# Mutational analysis of a minibinder against a PaaI family thioesterase

Target, a PaaI family thioesterase from Nocardiaceae: MRGVVQGGLIVAFADRALGSLALETTLTENMSTVQLNMSFVMPLRVGDFLIARPRVVRRTASLVFADTDLTADDHMIATATGVFKILARTPSAARRIEVLDNIGIPCR

Starting minibinder, 83 residues: MSEEEKELLERIIKKMKKYIKEFRKEGFKPVGIFIIGAPEDDEEPQAFMIFGFKNKDGKLTFLANPGWEEELQEILEELAEEQ

In silico complex, binder last:
Amino acid sequence: MRGVVQGGLIVAFADRALGSLALETTLTENMSTVQLNMSFVMPLRVGDFLIARPRVVRRTASLVFADTDLTADDHMIATATGVFKILARTPSAARRIEVLDNIGIPCR
Amino acid sequence: MSEEEKELLERIIKKMKKYIKEFRKEGFKPVGIFIIGAPEDDEEPQAFMIFGFKNKDGKLTFLANPGWEEELQEILEELAEEQ
């Protein structure tokens, strides 16, 4: 019989998936997890594939709210919601784009 | 490796290839491999290798199967060469 995957690894999977979405959506280099909420519905067994397709629920200037289902073979294993803080670090390219937008010139 | 473990591994590889083909049909391409492991003082520490995919619209999909990281990484590398 195949063993059950530890819940902490499923939490880490969810945090990575939601955090990666937060970074991608904001085009930032850094953010931190403020909150991660998990609801475990069914056990995940070794040999099953866990899949997440995270989505942004809401984005503000400093926060990303995201959630995802965590599924195996189209069965619900868990749900996750997260809140991520965008760390205020501006790349040089982003600063130049902001300056051009302020004077109405499209960035390249 | 026991006969049961060989059969499990074969099923895992076949299923991973099926998922990756499905993701590619949806326009997803691999963008990263993330390793999550919290070694325990037990006999079988668990590590989690997470494969990330992104499509042209910026949507993300993640896939993981604990316990078979080397085999899954090889499959992902083969698919990345197809571009």

The site combined a target helix carrying Phe13, Arg16, Ser20 and Glu24 with a strand running from Leu50 to Ala52. The binder's third strand paired with that strand through backbone hydrogen bonds, its sheet lay against the helix, and its first helix covered target Phe49 and Ile51.

All structures and outcomes were computed, and none was confirmed by experiment. Each candidate was built on, and compared with, the best design so far, called the reference.

## 1. I50M

I50M was predicted to be harmful. Ile50, in the binder's second strand, had rested against target Phe13 and Arg16. With methionine the model could not place the binder reliably, so no new contacts could be assigned.

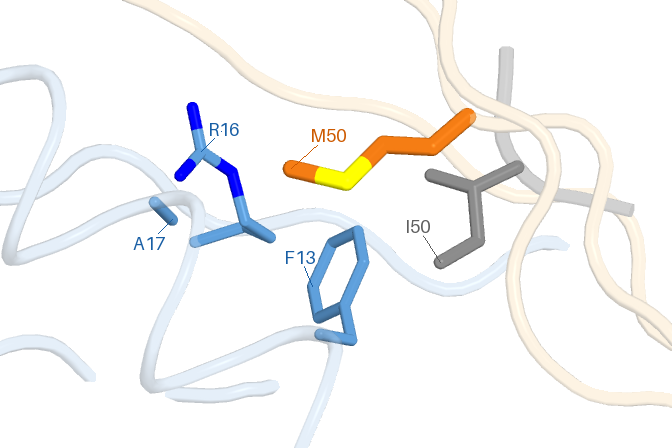
I50M near target Phe13, Arg16 and Ala17, with the old side chain in gray, the new in orange and target residues in blue. Dashes in these pictures mark polar contacts in a single prediction; only those that persist from model to model count as bonds in the text.

## 2. I36F

I36F was predicted to be harmless but brought no gain. In the binder's first strand, the ring kept isoleucine's contact with target Ala12 and also reached Arg16, while contacts elsewhere were both gained and lost. The starting design remained the reference.

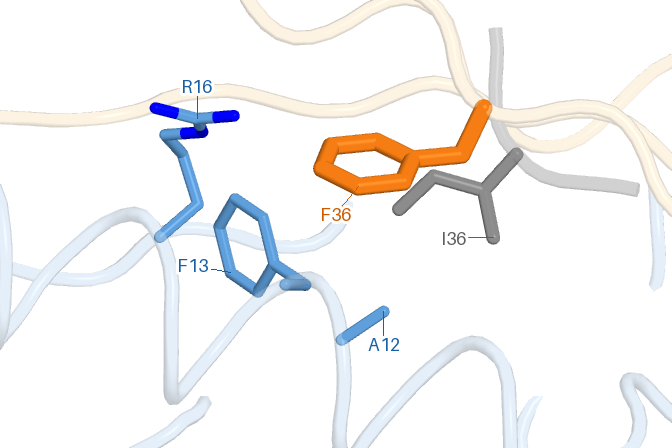
I36F beside target Ala12, Phe13 and Arg16.

## 3. G52K

G52K made binding more likely, by the model, and this candidate became the reference. Glycine in the second strand had made no stable contact, whereas lysine formed a hydrogen bond to target Ser20 and a salt bridge with Glu24. Engaging this polar part of the helix apparently outweighed some packing lost elsewhere.

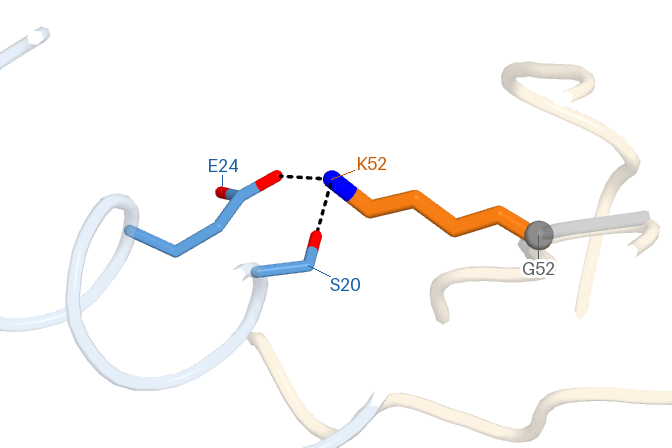
G52K with target Ser20 and Glu24.

## 4. F62Y

The model rated F62Y less likely to bind. Like phenylalanine, this third-strand tyrosine lay against target Phe13, Ala17, Ser20 and Pro54, and it added a hydrogen bond to Ser20. That bond may not have repaid the cost of fitting a hydroxyl into a largely nonpolar pocket.

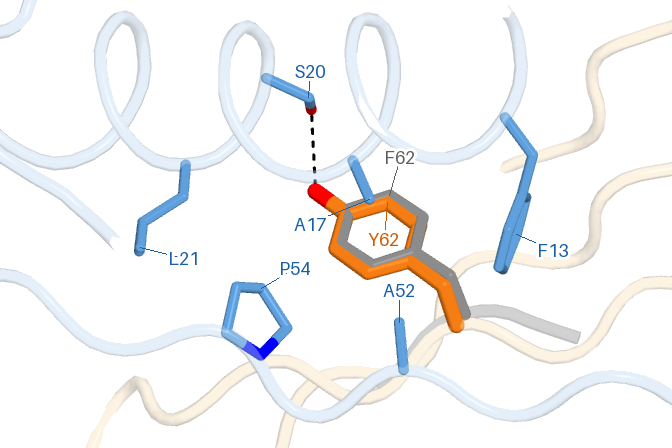
F62Y among target Phe13, Ala17, Ser20 and Pro54.

## 5. F34E + Q46E

F34E + Q46E was predicted to be helpful, and both mutations were carried forward. In the binder's first strand, Glu34 preserved phenylalanine's packing against target Arg16 and added a salt bridge to it. The binder's loop residue Gln46 had no stable contact in the reference, and Glu46 only grazed target Gln6 and Leu9. Charge pairing was the more plausible cause, although neither mutation was tested alone.

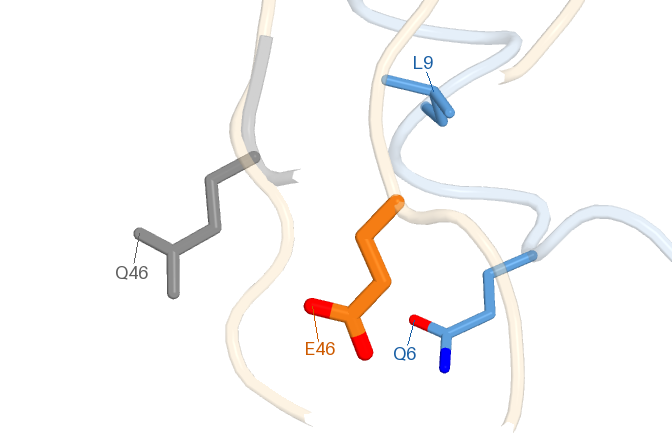
Q46E near target Gln6 and Leu9, with the old binder superimposed on the new pose.

## 6. F62W

F62W was harmful in the prediction. Tryptophan retained phenylalanine's contacts, including the backbone hydrogen bond to target Ala52, and extended to Arg16. The contacts did not explain the decline, but the results for tyrosine and tryptophan together suggested a pocket with little spare room.

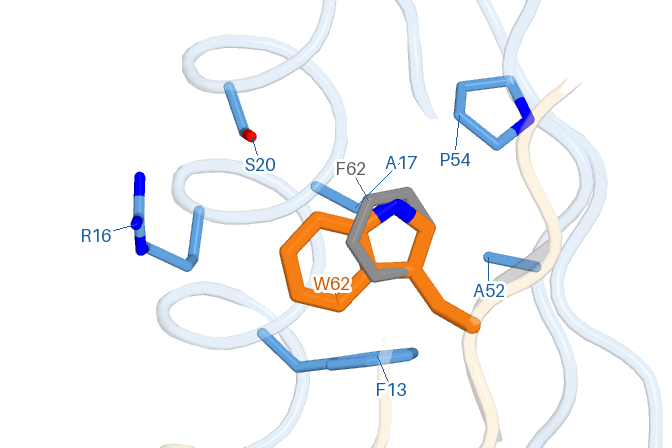
F62W among target Phe13, Arg16, Ala17, Ser20 and Pro54.

## 7. I12Y + A64V

By the model, I12Y + A64V was far less likely to bind. Binder Tyr12, in the first helix, stayed on target Phe49 but lost Gly47. Binder Val64, in the third strand, kept its backbone bond to target Leu50 and added packing there, while binder Phe48 lost contact with target Ile10, Phe13 and Leu44. The branched valine may have crowded this hydrophobic cluster, though its share of the damage was not isolated.

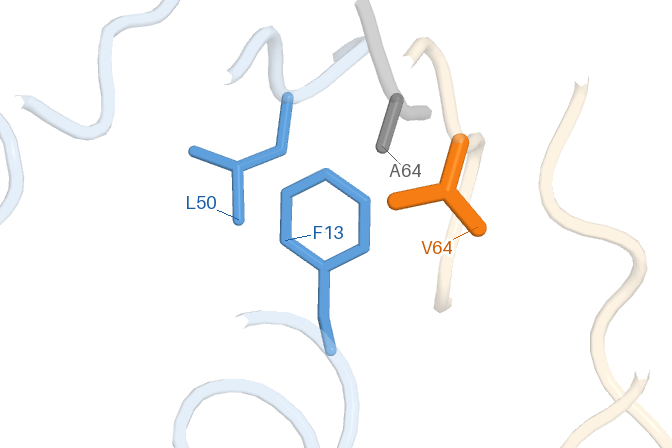
A64V beside target Phe13 and Leu50.

## 8. I12V

I12V was predicted to be harmless and left the reference unchanged. Valine touched target Gly47 and Phe49 just as isoleucine had, suggesting that the extra methyl group was dispensable.

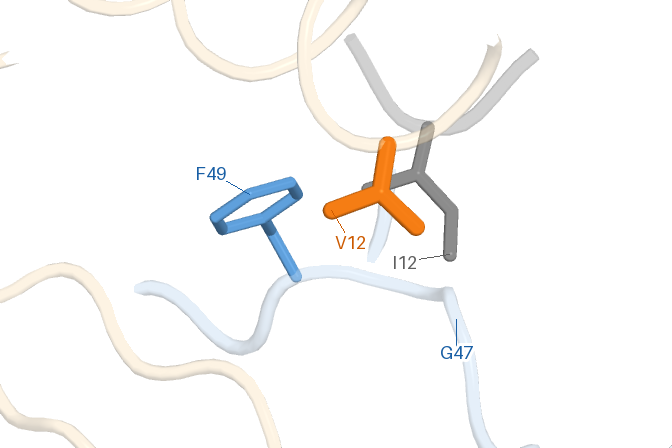
I12V with target Gly47 and Phe49.

## 9. F23L + L60Y

F23L + L60Y lowered the modelled likelihood of binding. In the binder's first helix, Leu23 gave up phenylalanine's contact with target Ile51 and merely brushed Arg53. In its third strand, Tyr60 still lay on target Leu21 and Glu24 and gained a hydrogen bond to the latter. Binder Phe48 also lost target Val5, Ile10 and Leu44, so reduced nonpolar packing probably outweighed the new bond.

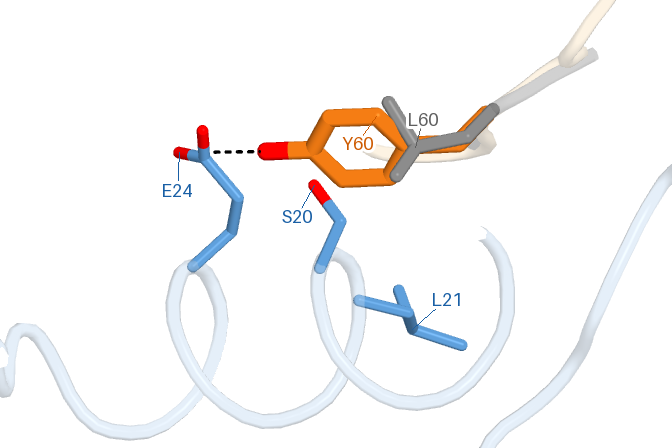
L60Y near target Ser20, Leu21 and Glu24.

## 10. I50V + P66A

The model predicted I50V + P66A to be helpful, making it the new reference. Binder Val50 kept target Phe13 but no longer reached Arg16. In the loop after the binder's third strand, Ala66 traded proline's contact with target Val5 for a backbone hydrogen bond with Gly47. Alanine has the amide hydrogen that proline lacks and may have extended the strand pairing, but the gain could be assigned only to the pair.

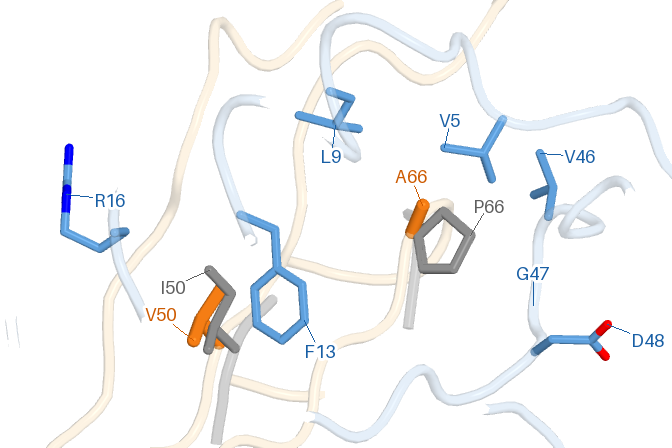
P66A and I50V with target Val5, Phe13, Arg16 and Gly47.

## 11. T61V + A64G

T61V + A64G left the predicted likelihood of binding about the same and was not retained. Binder Val61 lay against target Arg53 as threonine had. Binder Gly64 lost alanine's contact with target Phe13 but preserved the backbone bond to Leu50, perhaps the more important role of this position.

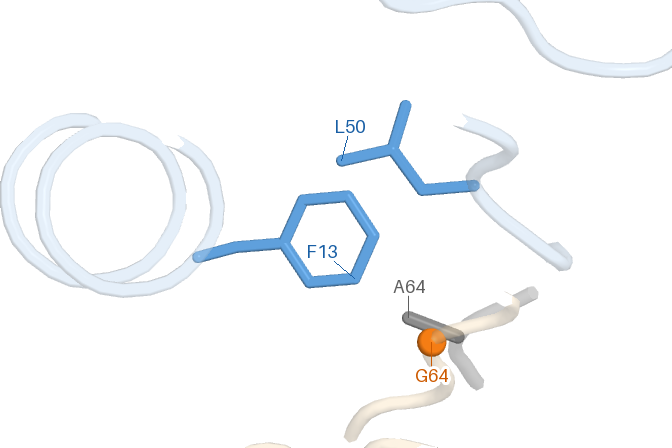
A64G beside target Phe13 and Leu50.

## 12. G32S + F62L

G32S + F62L was harmless, by the model, without displacing the reference. Binder position 32 made no stable target contact before or after. Binder Leu62 lost target Ser20 but held Phe13, Ala17 and Pro54, suggesting that a smaller hydrophobic side chain could serve this pocket.

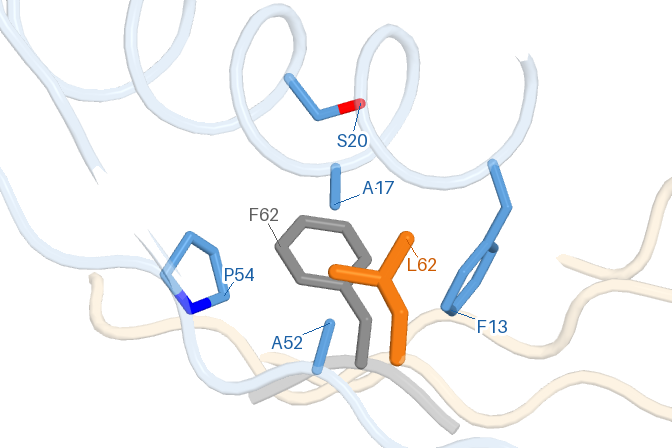
F62L among target Phe13, Ala17, Ser20 and Pro54.

## 13. K15R

K15R was predicted to be neutral and was not kept. Arginine in the first helix still covered target Phe49, but it lost lysine's salt bridge to Asp73 and approached the like-charged target Arg2. That bridge therefore seemed to contribute little.

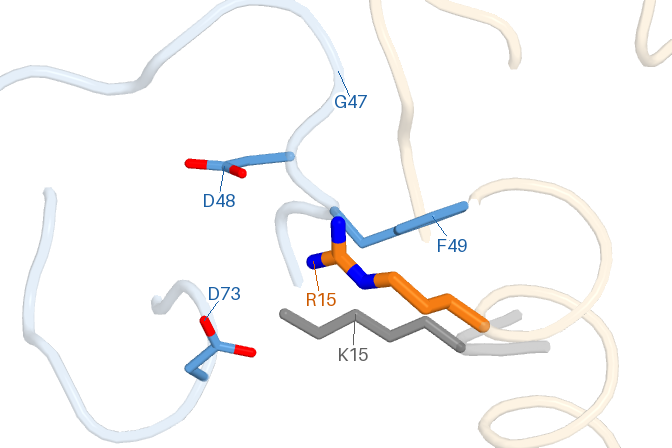
K15R near target Asp48, Phe49 and Asp73.

## 14. E26R + L63F

E26R + L63F was predicted to be very harmful. In the binder's first helix, Glu26 had formed a salt bridge with target Arg53, and arginine put a like charge there instead. Binder Phe63 kept leucine's contacts with target Phe49 and Ile51. Repulsion was the clearest explanation, although a cost from the bulkier ring could not be excluded.

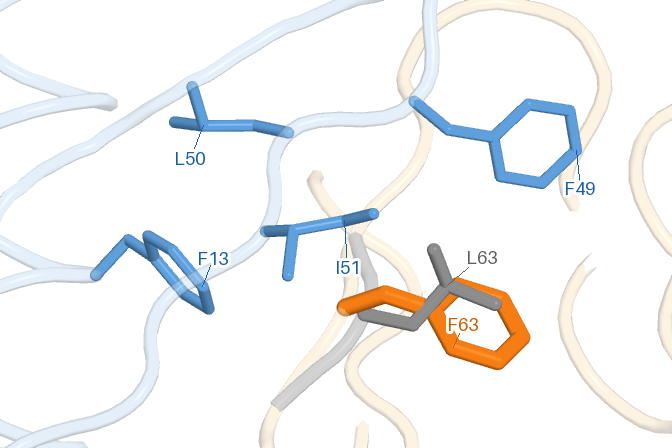
L63F with target Phe13, Phe49, Leu50 and Ile51.

## 15. L60I

With L60I, the candidate was about as likely to bind as the reference, by the model. Isoleucine kept target Leu21 and Glu24 but lost Ser20, to which binder Lys52 regained a hydrogen bond. Leucine was retained.

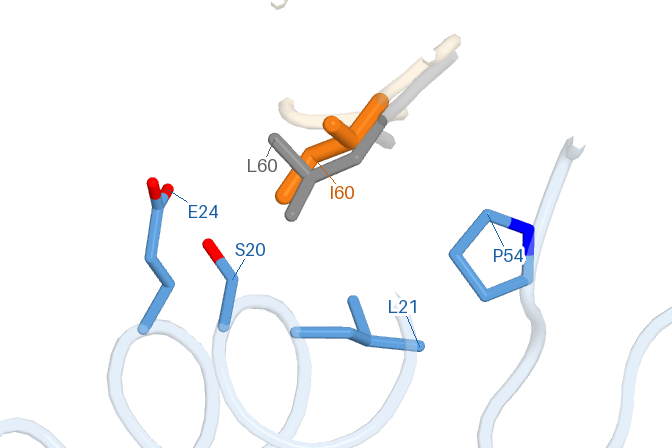
L60I beside target Ser20, Leu21 and Glu24.

## 16. P30L + L60I

P30L + L60I was also predicted to be harmless, and the reference stood. Neither proline nor leucine at binder position 30 steadily engaged the target. Binder Ile60 now touched only target Leu21, suggesting that its packing against Ser20 and Glu24 was not essential.

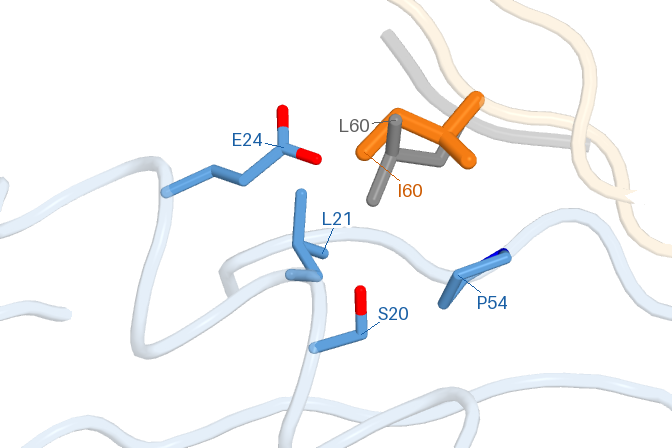
L60I near target Ser20, Leu21, Glu24 and Pro54.

## 17. P45E + K54R

The model found P45E + K54R neutral, and neither mutation was kept. The binder's loop lost the contact between its Pro45 and target Val46. In its second strand, Arg54 preserved lysine's salt bridge with target Glu24, consistent with either positive side chain sufficing.

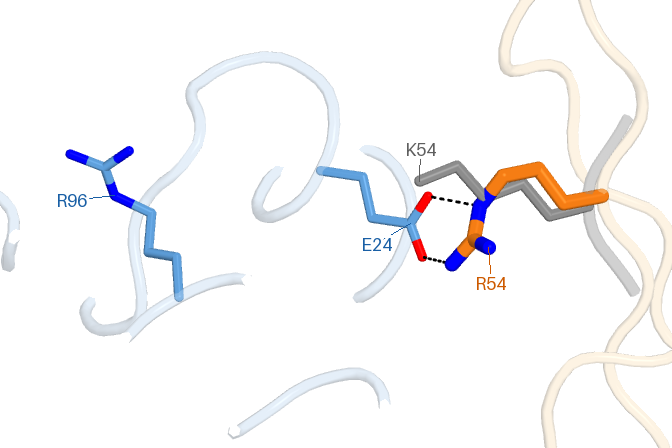
K54R with target Glu24 and Arg96.

## 18. F23M + K52E

F23M + K52E was less likely to bind, by the model. Binder Met23 lost target Ile51 and only skimmed Arg53. Binder Glu52 found a salt bridge with target Arg16 but placed a negative charge near Glu24, lysine's former partner. The backbone bond from binder Ala66 to target Gly47 also disappeared. Repulsion and lost contacts may both have contributed.

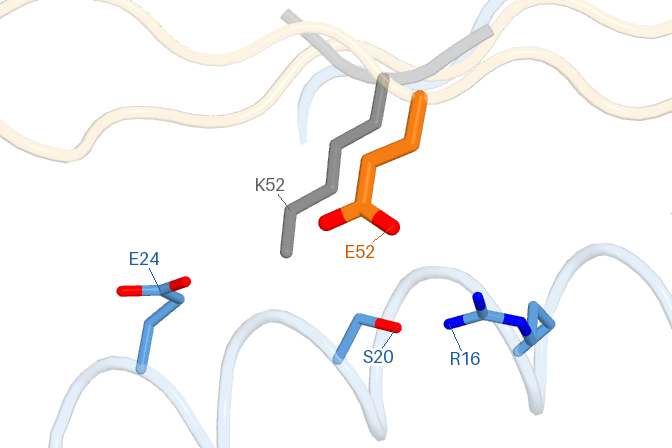
K52E among target Arg16, Ser20 and Glu24.

## Final design and interface requirements

The best design was candidate 10, carrying F34E + Q46E + I50V + G52K + P66A. By the model, it was far more likely to bind than the starting design, and its interface was predicted with confidence.

Final sequence: MSEEEKELLERIIKKMKKYIKEFRKEGFKPVGIEIIGAPEDDEEPEAFMVFKFKNKDGKLTFLANAGWEEELQEILEELAEEQ

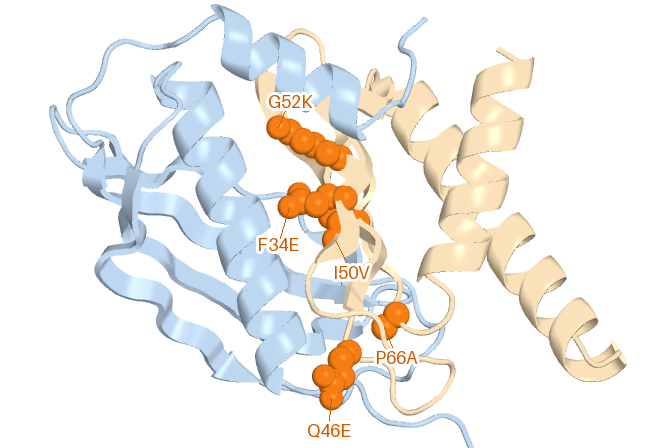
The final complex, with the target in pale blue, the binder in pale orange and side chains that differ from the start as orange spheres.

The predictions favored backbone pairing from binder positions 62, 64 and 66 to target Ala52, Leu50 and Gly47, supported by closely fitted hydrophobic packing. Around target Phe13, this meant binder Phe48, a compact valine or isoleucine at 50, phenylalanine or leucine at 62, and alanine or glycine at 64. Over target Phe49 and Ile51, it meant isoleucine or valine at binder position 12, along with Phe23 and Leu63. The favored charges complemented the target, with glutamates at binder positions 26 and 34 facing target Arg53 and Arg16, and positive side chains at 52 and 54 facing target Glu24.

The predictions disfavored methionine at binder position 50 and rings larger than phenylalanine at 62, even when those rings added contacts. On the weaker evidence of paired mutations, they also argued against extra bulk at 12 and 64, loss of the ring at 23, and charge reversal at 26 or 52.